User: The target is a MafI family immunity protein from Actinomycetes.
Target sequence: MGEEVDFRQAQADILALLNESPITSGDVRADVRELVQVGELGLAFDTLCSWIFEDSLAISRHFYERLKVLGDELEEKAAVNRLDELIVE
Starting nanobody, numbered sequentially: QVQLVESGGGLVQPGGSLRLSCAASGFKLRFYYQYWVRQAPGKGPEWLSHMSRRKGKTKYTDSVKGRFTISRDNAKNTLYLQMNSLKPDDTAVYYCVAGRFFSEEFEYWGQGTQVTVSS

Predicted starting complex, target first:
Amino acid sequence: MGEEVDFRQAQADILALLNESPITSGDVRADVRELVQVGELGLAFDTLCSWIFEDSLAISRHFYERLKVLGDELEEKAAVNRLDELIVE
Amino acid sequence: QVQLVESGGGLVQPGGSLRLSCAASGFKLRFYYQYWVRQAPGKGPEWLSHMSRRKGKTKYTDSVKGRFTISRDNAKNTLYLQMNSLKPDDTAVYYCVAGRFFSEEFEYWGQGTQVTVSS
């Protein structure tokens, strides 16, 4: 179950996506990092995705595809469902 | 221990106002989405409003839009519902709910607080 997900790699992936994301709020970025640090990876991912969605922040197709892959790995597919609406080619 | 505790309900005359509070313990509200739900006698539950994690991103059902305002104080870990221009039809038990974004599963529910609007 959890052992097939490379936990360290998932932590690094969430942080990389956060750093590359259009999120500019220091408080939001700190919240995501806190959740990653305490091992709440699903909640961290959901937080990242929900802020992108709620602020209607533009993302590239490449960034979106990385979110999809990580969402599948974390069993957080619902978090990514509507983010394709924000893709700017 | 994870808890949501509603308070502030009571009896009020039509046209009056009430402010409901929902105090959370055991988890931080800012990591979840919050909802207010009410259930009147003989009716199904009505989902009134929600607040995203971001302050100022709110949605309301038509029956309360313009009269009710959801807000959150992250330092106090407390959700509020300001209810103005109350009508007899607003009589119900009011619940606060905290859930995840895009989740159809609701993580935490309060016990409810009764609001009665009667002349």
All structures and effects here are predicted, and none comes from a measurement.

The first trial is R30P, in the binder's CDR1. Gain, loss or no change?

Advisor: The starting design has no reliable pose, so R30 has no known partners. The prediction is a loss, and the pose stays uncertain. Proline removes a positive charge and restricts the backbone, either of which might matter.

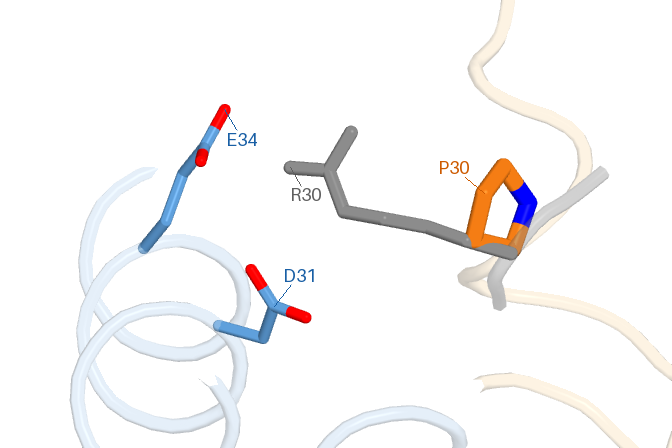
R30P beside target D31 and E34, with the old side chain gray, the new one orange and target residues blue. Throughout, dashed lines are the polar contacts of just the one model drawn; the text follows the consensus of the predictions, so the two can differ.

User: Is Y32A in CDR1 with F102T in CDR3 a gain or a loss?

Advisor: Neither aromatic residue has assignable contacts. The pair is a predicted loss, and without a settled pose I cannot say which missing ring matters.

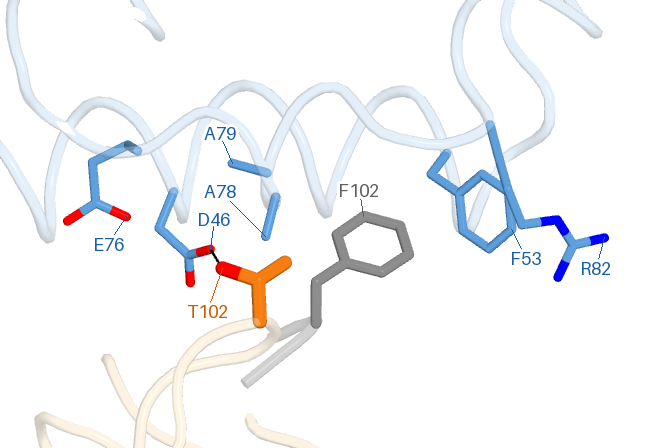
F102T with target D46, F53, E76, A78, A79 and R82.

User: What is the expected effect of R30K with F31E?

Advisor: The partners of both CDR1 residues are unknown. The pair is expected to diminish binding, and the pose remains unresolved. Adding glutamate may be unhelpful against this acidic target.

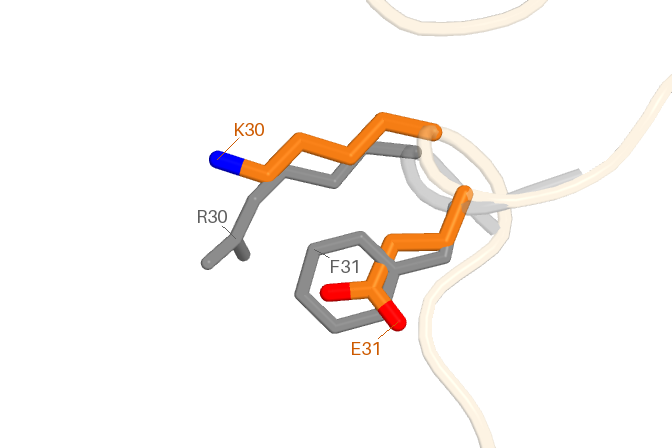
F31E and R30K, with the old binder laid onto the new pose and no target residue close enough to draw.

User: Following Y32Q, how does the binder compare with the running best?

Advisor: Y32 cannot be placed against the target. The variant is predicted to bind worse, again with no clear pose. Glutamine may be a poor substitute for the ring's broad surface.

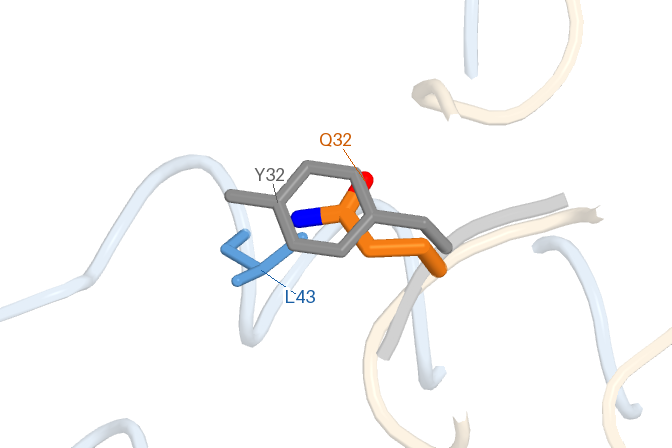
Y32Q with target L43.

User: Would R53K, in CDR2, mature affinity?

Advisor: R53 has no established contacts. Predicted affinity stays about flat, with the pose still uncertain. Lysine keeps the positive charge, which may be why.

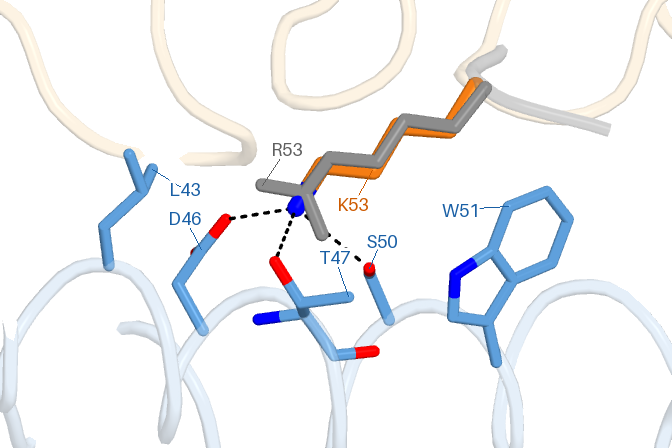
R53K with target L43, D46, T47, S50 and W51.

User: Imagine changing only F31G. How would affinity compare?

Advisor: What F31 touches is unknown. Predicted affinity is lower, so the starting design remains the running best. No pose explains it, though glycine removes a hydrophobic ring and loosens the loop.

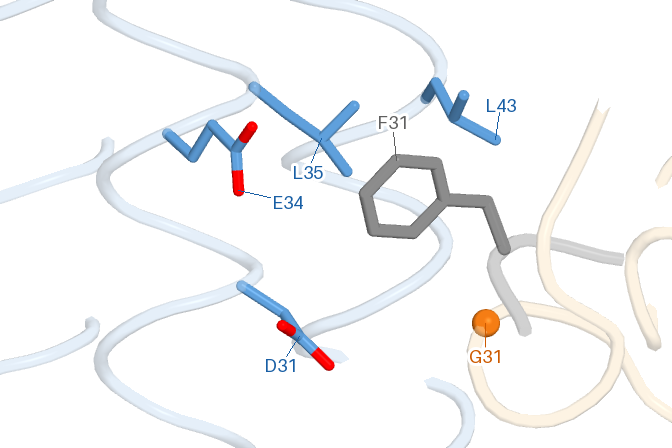
F31G with target D31, E34, L35 and L43.

User: Gain, loss or no change from Q34L in CDR1 with R100Y in CDR3?

Advisor: Neither old residue has defined partners. This is a large predicted gain and becomes the running best, now with a credible pose. Y100 rests against target G42, L43, D46 and E76 and hydrogen-bonds to the backbone of L43. Binder L34 makes no lasting target contact. The tyrosine looks like an anchor, but leucine could help by shaping the binder, and this trial cannot separate them.

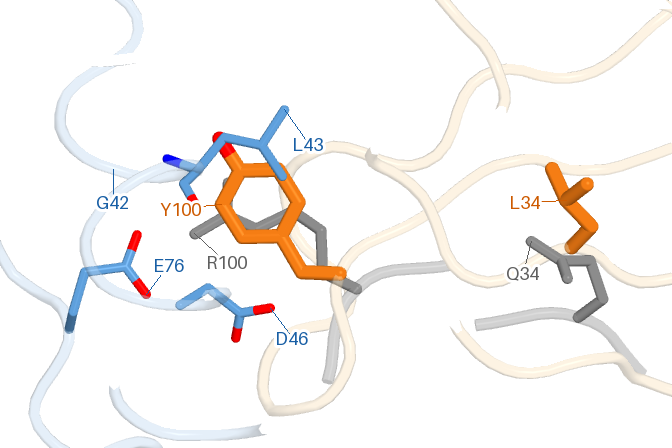
R100Y and Q34L, with target G42, L43, D46 and E76.

User: Is R54Y, in CDR2, a gain or a loss?

Advisor: R54 lies against target D27 and D31 and forms salt bridges with both. The prediction is a wash, so the replacement is not kept. Y54 packs against target V28, D31, T47 and W51 and hydrogen-bonds to D31. The wider packing seems to offset the lost charge pairing.

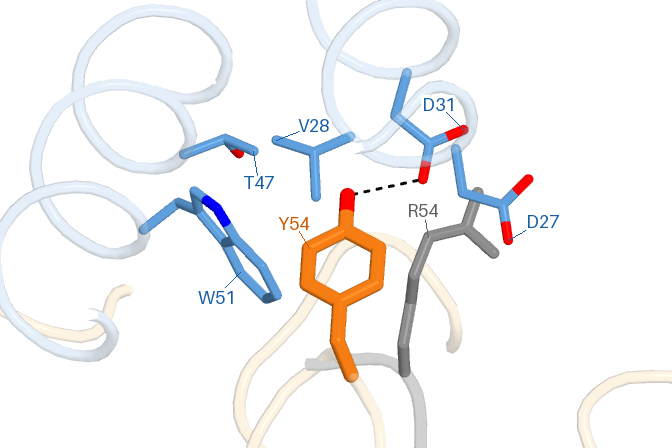
R54Y with target D27, V28, D31, T47 and W51.

User: What is the expected effect of R53N with F102H?

Advisor: R53 forms a salt bridge with target D46 and hydrogen bonds with T47 and S50. F102 contacts target C49, S50, F53, A78 and A79, and its backbone hydrogen-bonds to D46. The pair is expected to diminish binding. N53 only grazes target T47 and S50, and H102 keeps just A78. Binder R54 picks up target W51, which apparently cannot make up for losses at both positions.

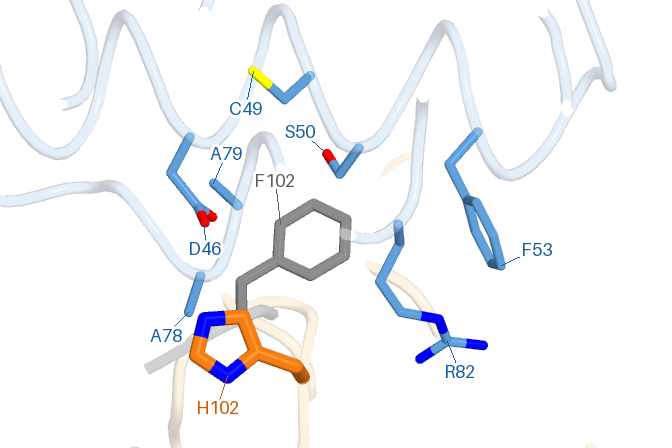
F102H with target D46, C49, S50, F53, A78, A79 and R82.

User: Following Y33H, in CDR1, how does the binder compare?

Advisor: Y33 leans on target E54 and hydrogen-bonds to it. The variant is predicted to bind far worse and loses its defined pose. Histidine is shorter, so it probably cannot reach the carboxylate as the tyrosine hydroxyl does.

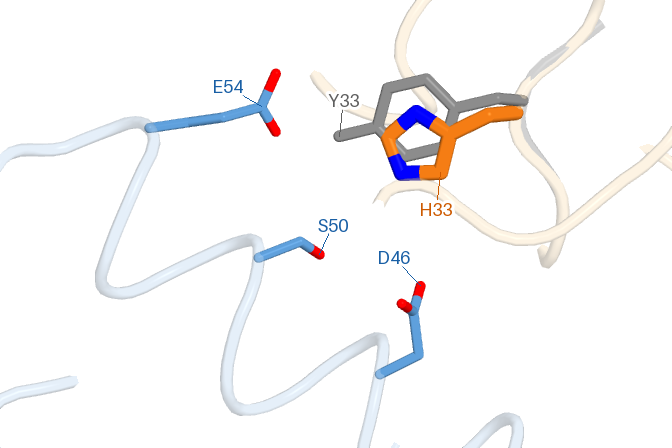
Y33H with target D46, S50 and E54.

User: Would S103E, in CDR3, mature affinity?

Advisor: S103 has no persistent target contact. The replacement erodes predicted affinity. E103 sits near target E76, and binder Y100 loses its hydrogen bond to the target L43 backbone. Repulsion between the glutamates probably unsettles the loop.

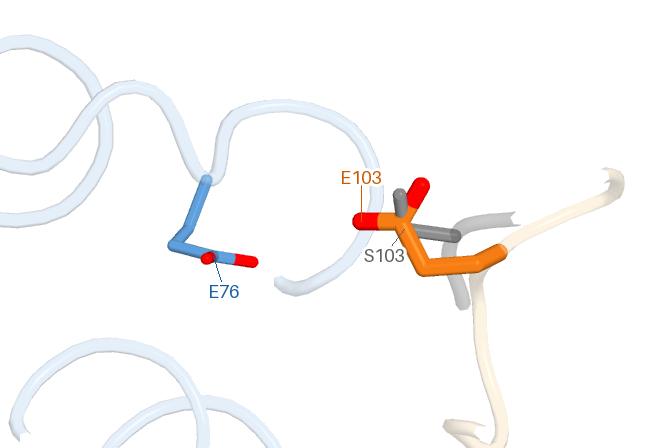
S103E with target E76.

User: Imagine the running best with Y32D and F102W. How would affinity compare?

Advisor: Y32 covers target L43, while F102 sits against the helical surface around target F53 and A79. Predicted affinity is far lower, with no dependable pose. Aspartate is a poor partner for leucine, and tryptophan may be too bulky. Either could be responsible.

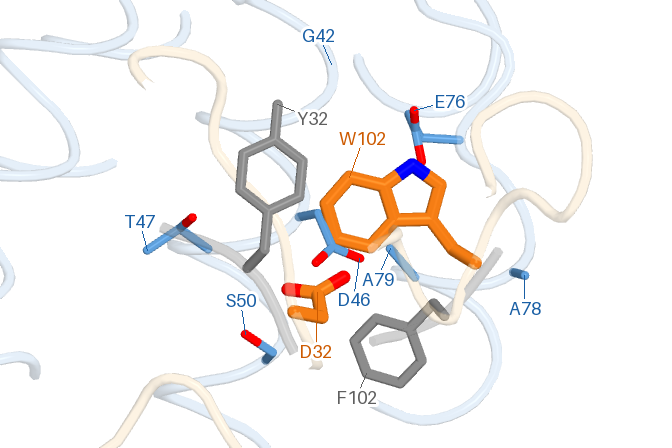
F102W and Y32D, laid onto the earlier design's pose, with target G42, D46, T47, S50, E76, A78 and A79.

User: Gain, loss or no change from R30G with F101K?

Advisor: R30 forms salt bridges with target D31 and E34. F101, in CDR3, packs against target S50, F53 and E54, and its backbone hydrogen-bonds to D46. The prediction is a large loss, and the pose becomes uncertain. Giving up charge pairing and aromatic packing together is the likely cause.

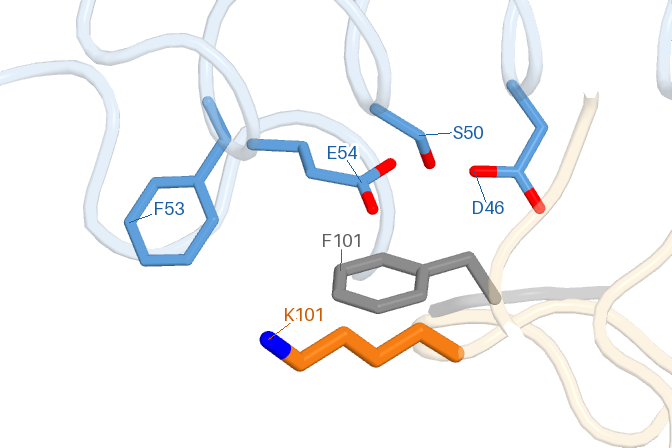
F101K with target D46, S50, F53 and E54.

User: Is F101R with S103R a gain or a loss?

Advisor: F101 meets the patch around target F53, while S103 has no steady partner. This is a large predicted loss, with no trustworthy pose. Even on an acidic target, added positive charge may not make up for a well-placed ring.

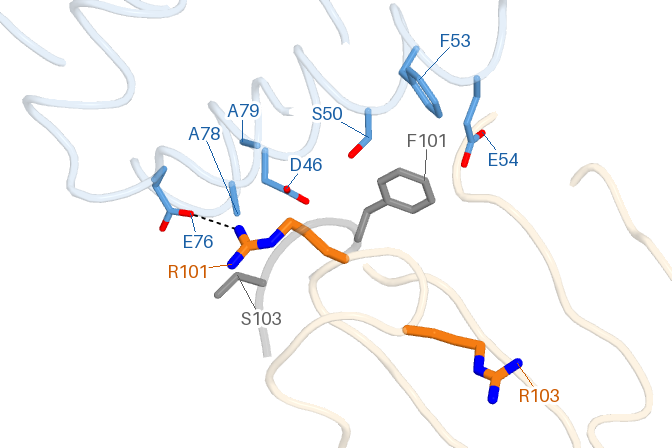
F101R and S103R with target D46, S50, F53, E54, E76, A78 and A79.

User: What is the expected effect of S52I, in CDR2, with F101M?

Advisor: S52 just brushes target E54, and F101 packs beside it. The pair is expected to diminish binding greatly, leaving the pose unresolved. Methionine is hydrophobic but lacks a flat ring, which may matter, although isoleucine could also crowd CDR2.

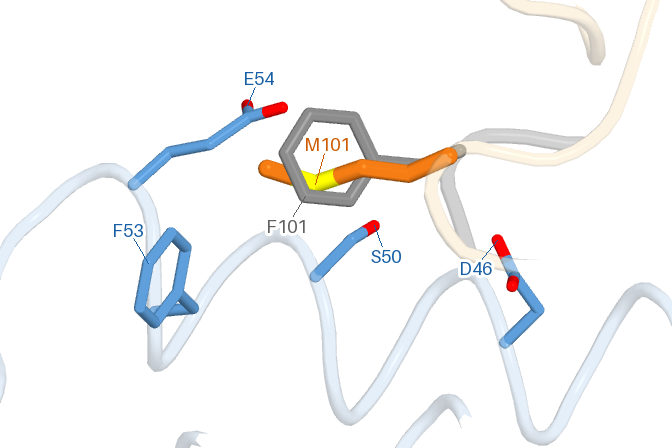
F101M with target D46, S50, F53 and E54.

User: Following R54Y with E105K, in CDR3, how does the binder compare?

Advisor: R54 pairs with target D27 and D31, and E105 has no stable target contact. The variant is predicted to bind better and becomes the running best. Y54 again packs against target V28, D31, T47 and W51, and K105 forms a salt bridge with target E76. Binder F102 gives up its backbone bond to target D46 and its contact with C49. Since R54Y alone is about neutral, the charge reversal probably supplies the gain.

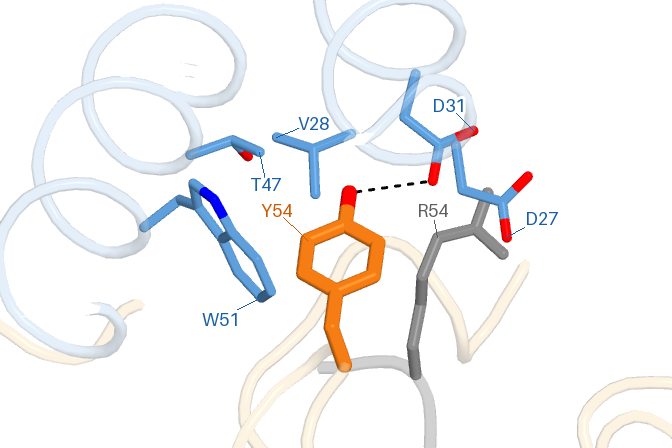
R54Y with target D27, V28, D31, T47 and W51.

User: Would F31G with Y100F mature affinity?

Advisor: F31 lies across target D31, E34 and L35. Y100 contacts target G42, L43 and D46 and hydrogen-bonds to the L43 backbone. The pair sharply erodes predicted affinity, and no reliable pose remains. Phenylalanine cannot make that hydrogen bond, but F31G alone already harms the starting design, so the hydroxyl's share is unclear.

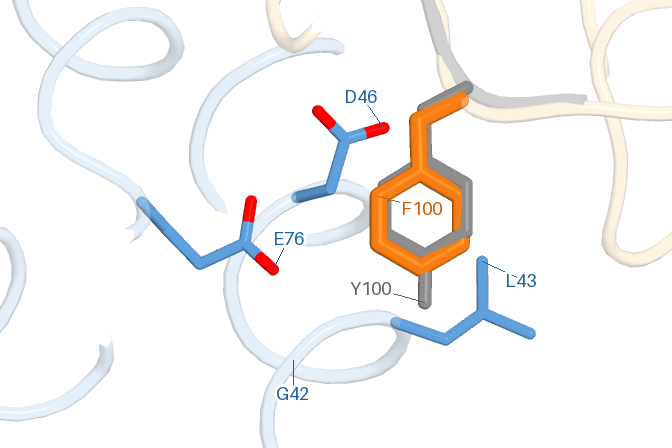
Y100F with target G42, L43, D46 and E76.

User: Imagine the running best with only F102A changed. How would affinity compare?

Advisor: F102 now touches target F53 and A79. Predicted affinity is higher, making this the running best. A102 fits against target A78 and R82, while binder F101 gains target C49, A79 and R82. The small side chain seems to let its neighbor settle in more fully. The earlier threonine and histidine here come with other replacements, so those losses do not show that this position needs bulk.

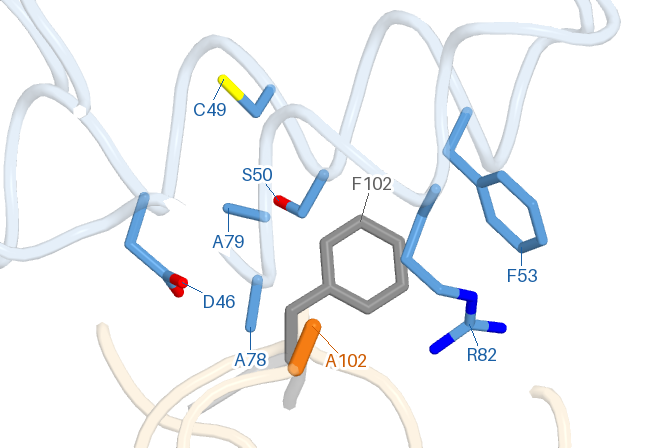
F102A with target D46, C49, S50, F53, A78, A79 and R82.

User: Gain, loss or no change from R30D with Y54H?

Advisor: R30 forms salt bridges with target D31 and E34. Y54 packs against target V28, D31, T47 and W51 and hydrogen-bonds to D31. The prediction is a loss. D30 holds no target contact, as might be expected of an acid near acids. H54 keeps target V28, W51 and the hydrogen bond, but loses the other packing. Both may contribute.

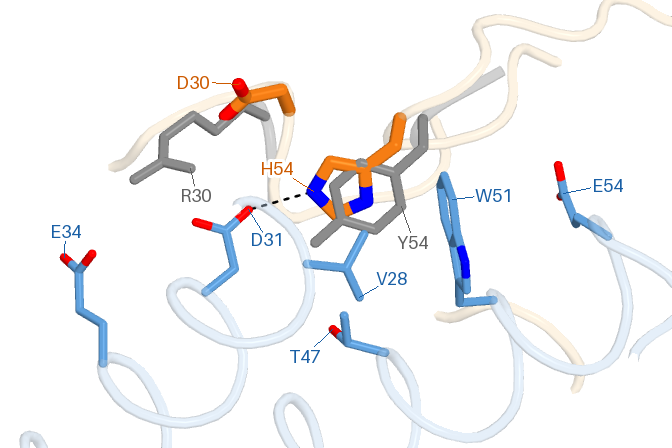
Y54H and R30D with target V28, D31, E34, T47, W51 and E54.

User: Which design is best overall, and what does this target want from a binder?

Advisor: The best carries Q34L, R54Y, R100Y, F102A and E105K. It has a confidently modelled interface and is predicted to bind far better than the start.
Final sequence: QVQLVESGGGLVQPGGSLRLSCAASGFKLRFYYLYWVRQAPGKGPEWLSHMSRYKGKTKYTDSVKGRFTISRDNAKNTLYLQMNSLKPDDTAVYYCVAGYFASEKFEYWGQGTQVTVSS

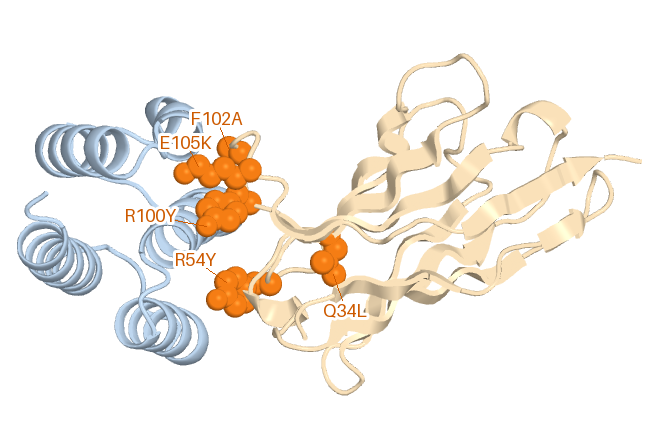
The final complex, with the target pale blue, the binder pale orange and side chains that differ from the start as orange spheres.

The predictions favor aromatic side chains against the target's helices. Binder Y100 sits at target L43, F101 around target C49, F53 and A79, and Y33 at target E54. Binder F31 and Y32 cover target L35 and L43, respectively. Alanine suits binder position 102, apparently by making room for F101, while position 54 accepts tyrosine or arginine.

They also favor positive charges placed to meet the target's acids. Binder K28 reaches target E34, R30 reaches D31 and E34, R53 reaches D46, K55 reaches D55, and K105 reaches E76.

The predictions argue against acidic side chains near target E76 and against replacing the rings at binder positions 31 to 33. Variants that replace F101 or reverse the charge at R30 also fare poorly, though always alongside another replacement. Binder E107 remains near target E40, a possible repulsion that no trial tests.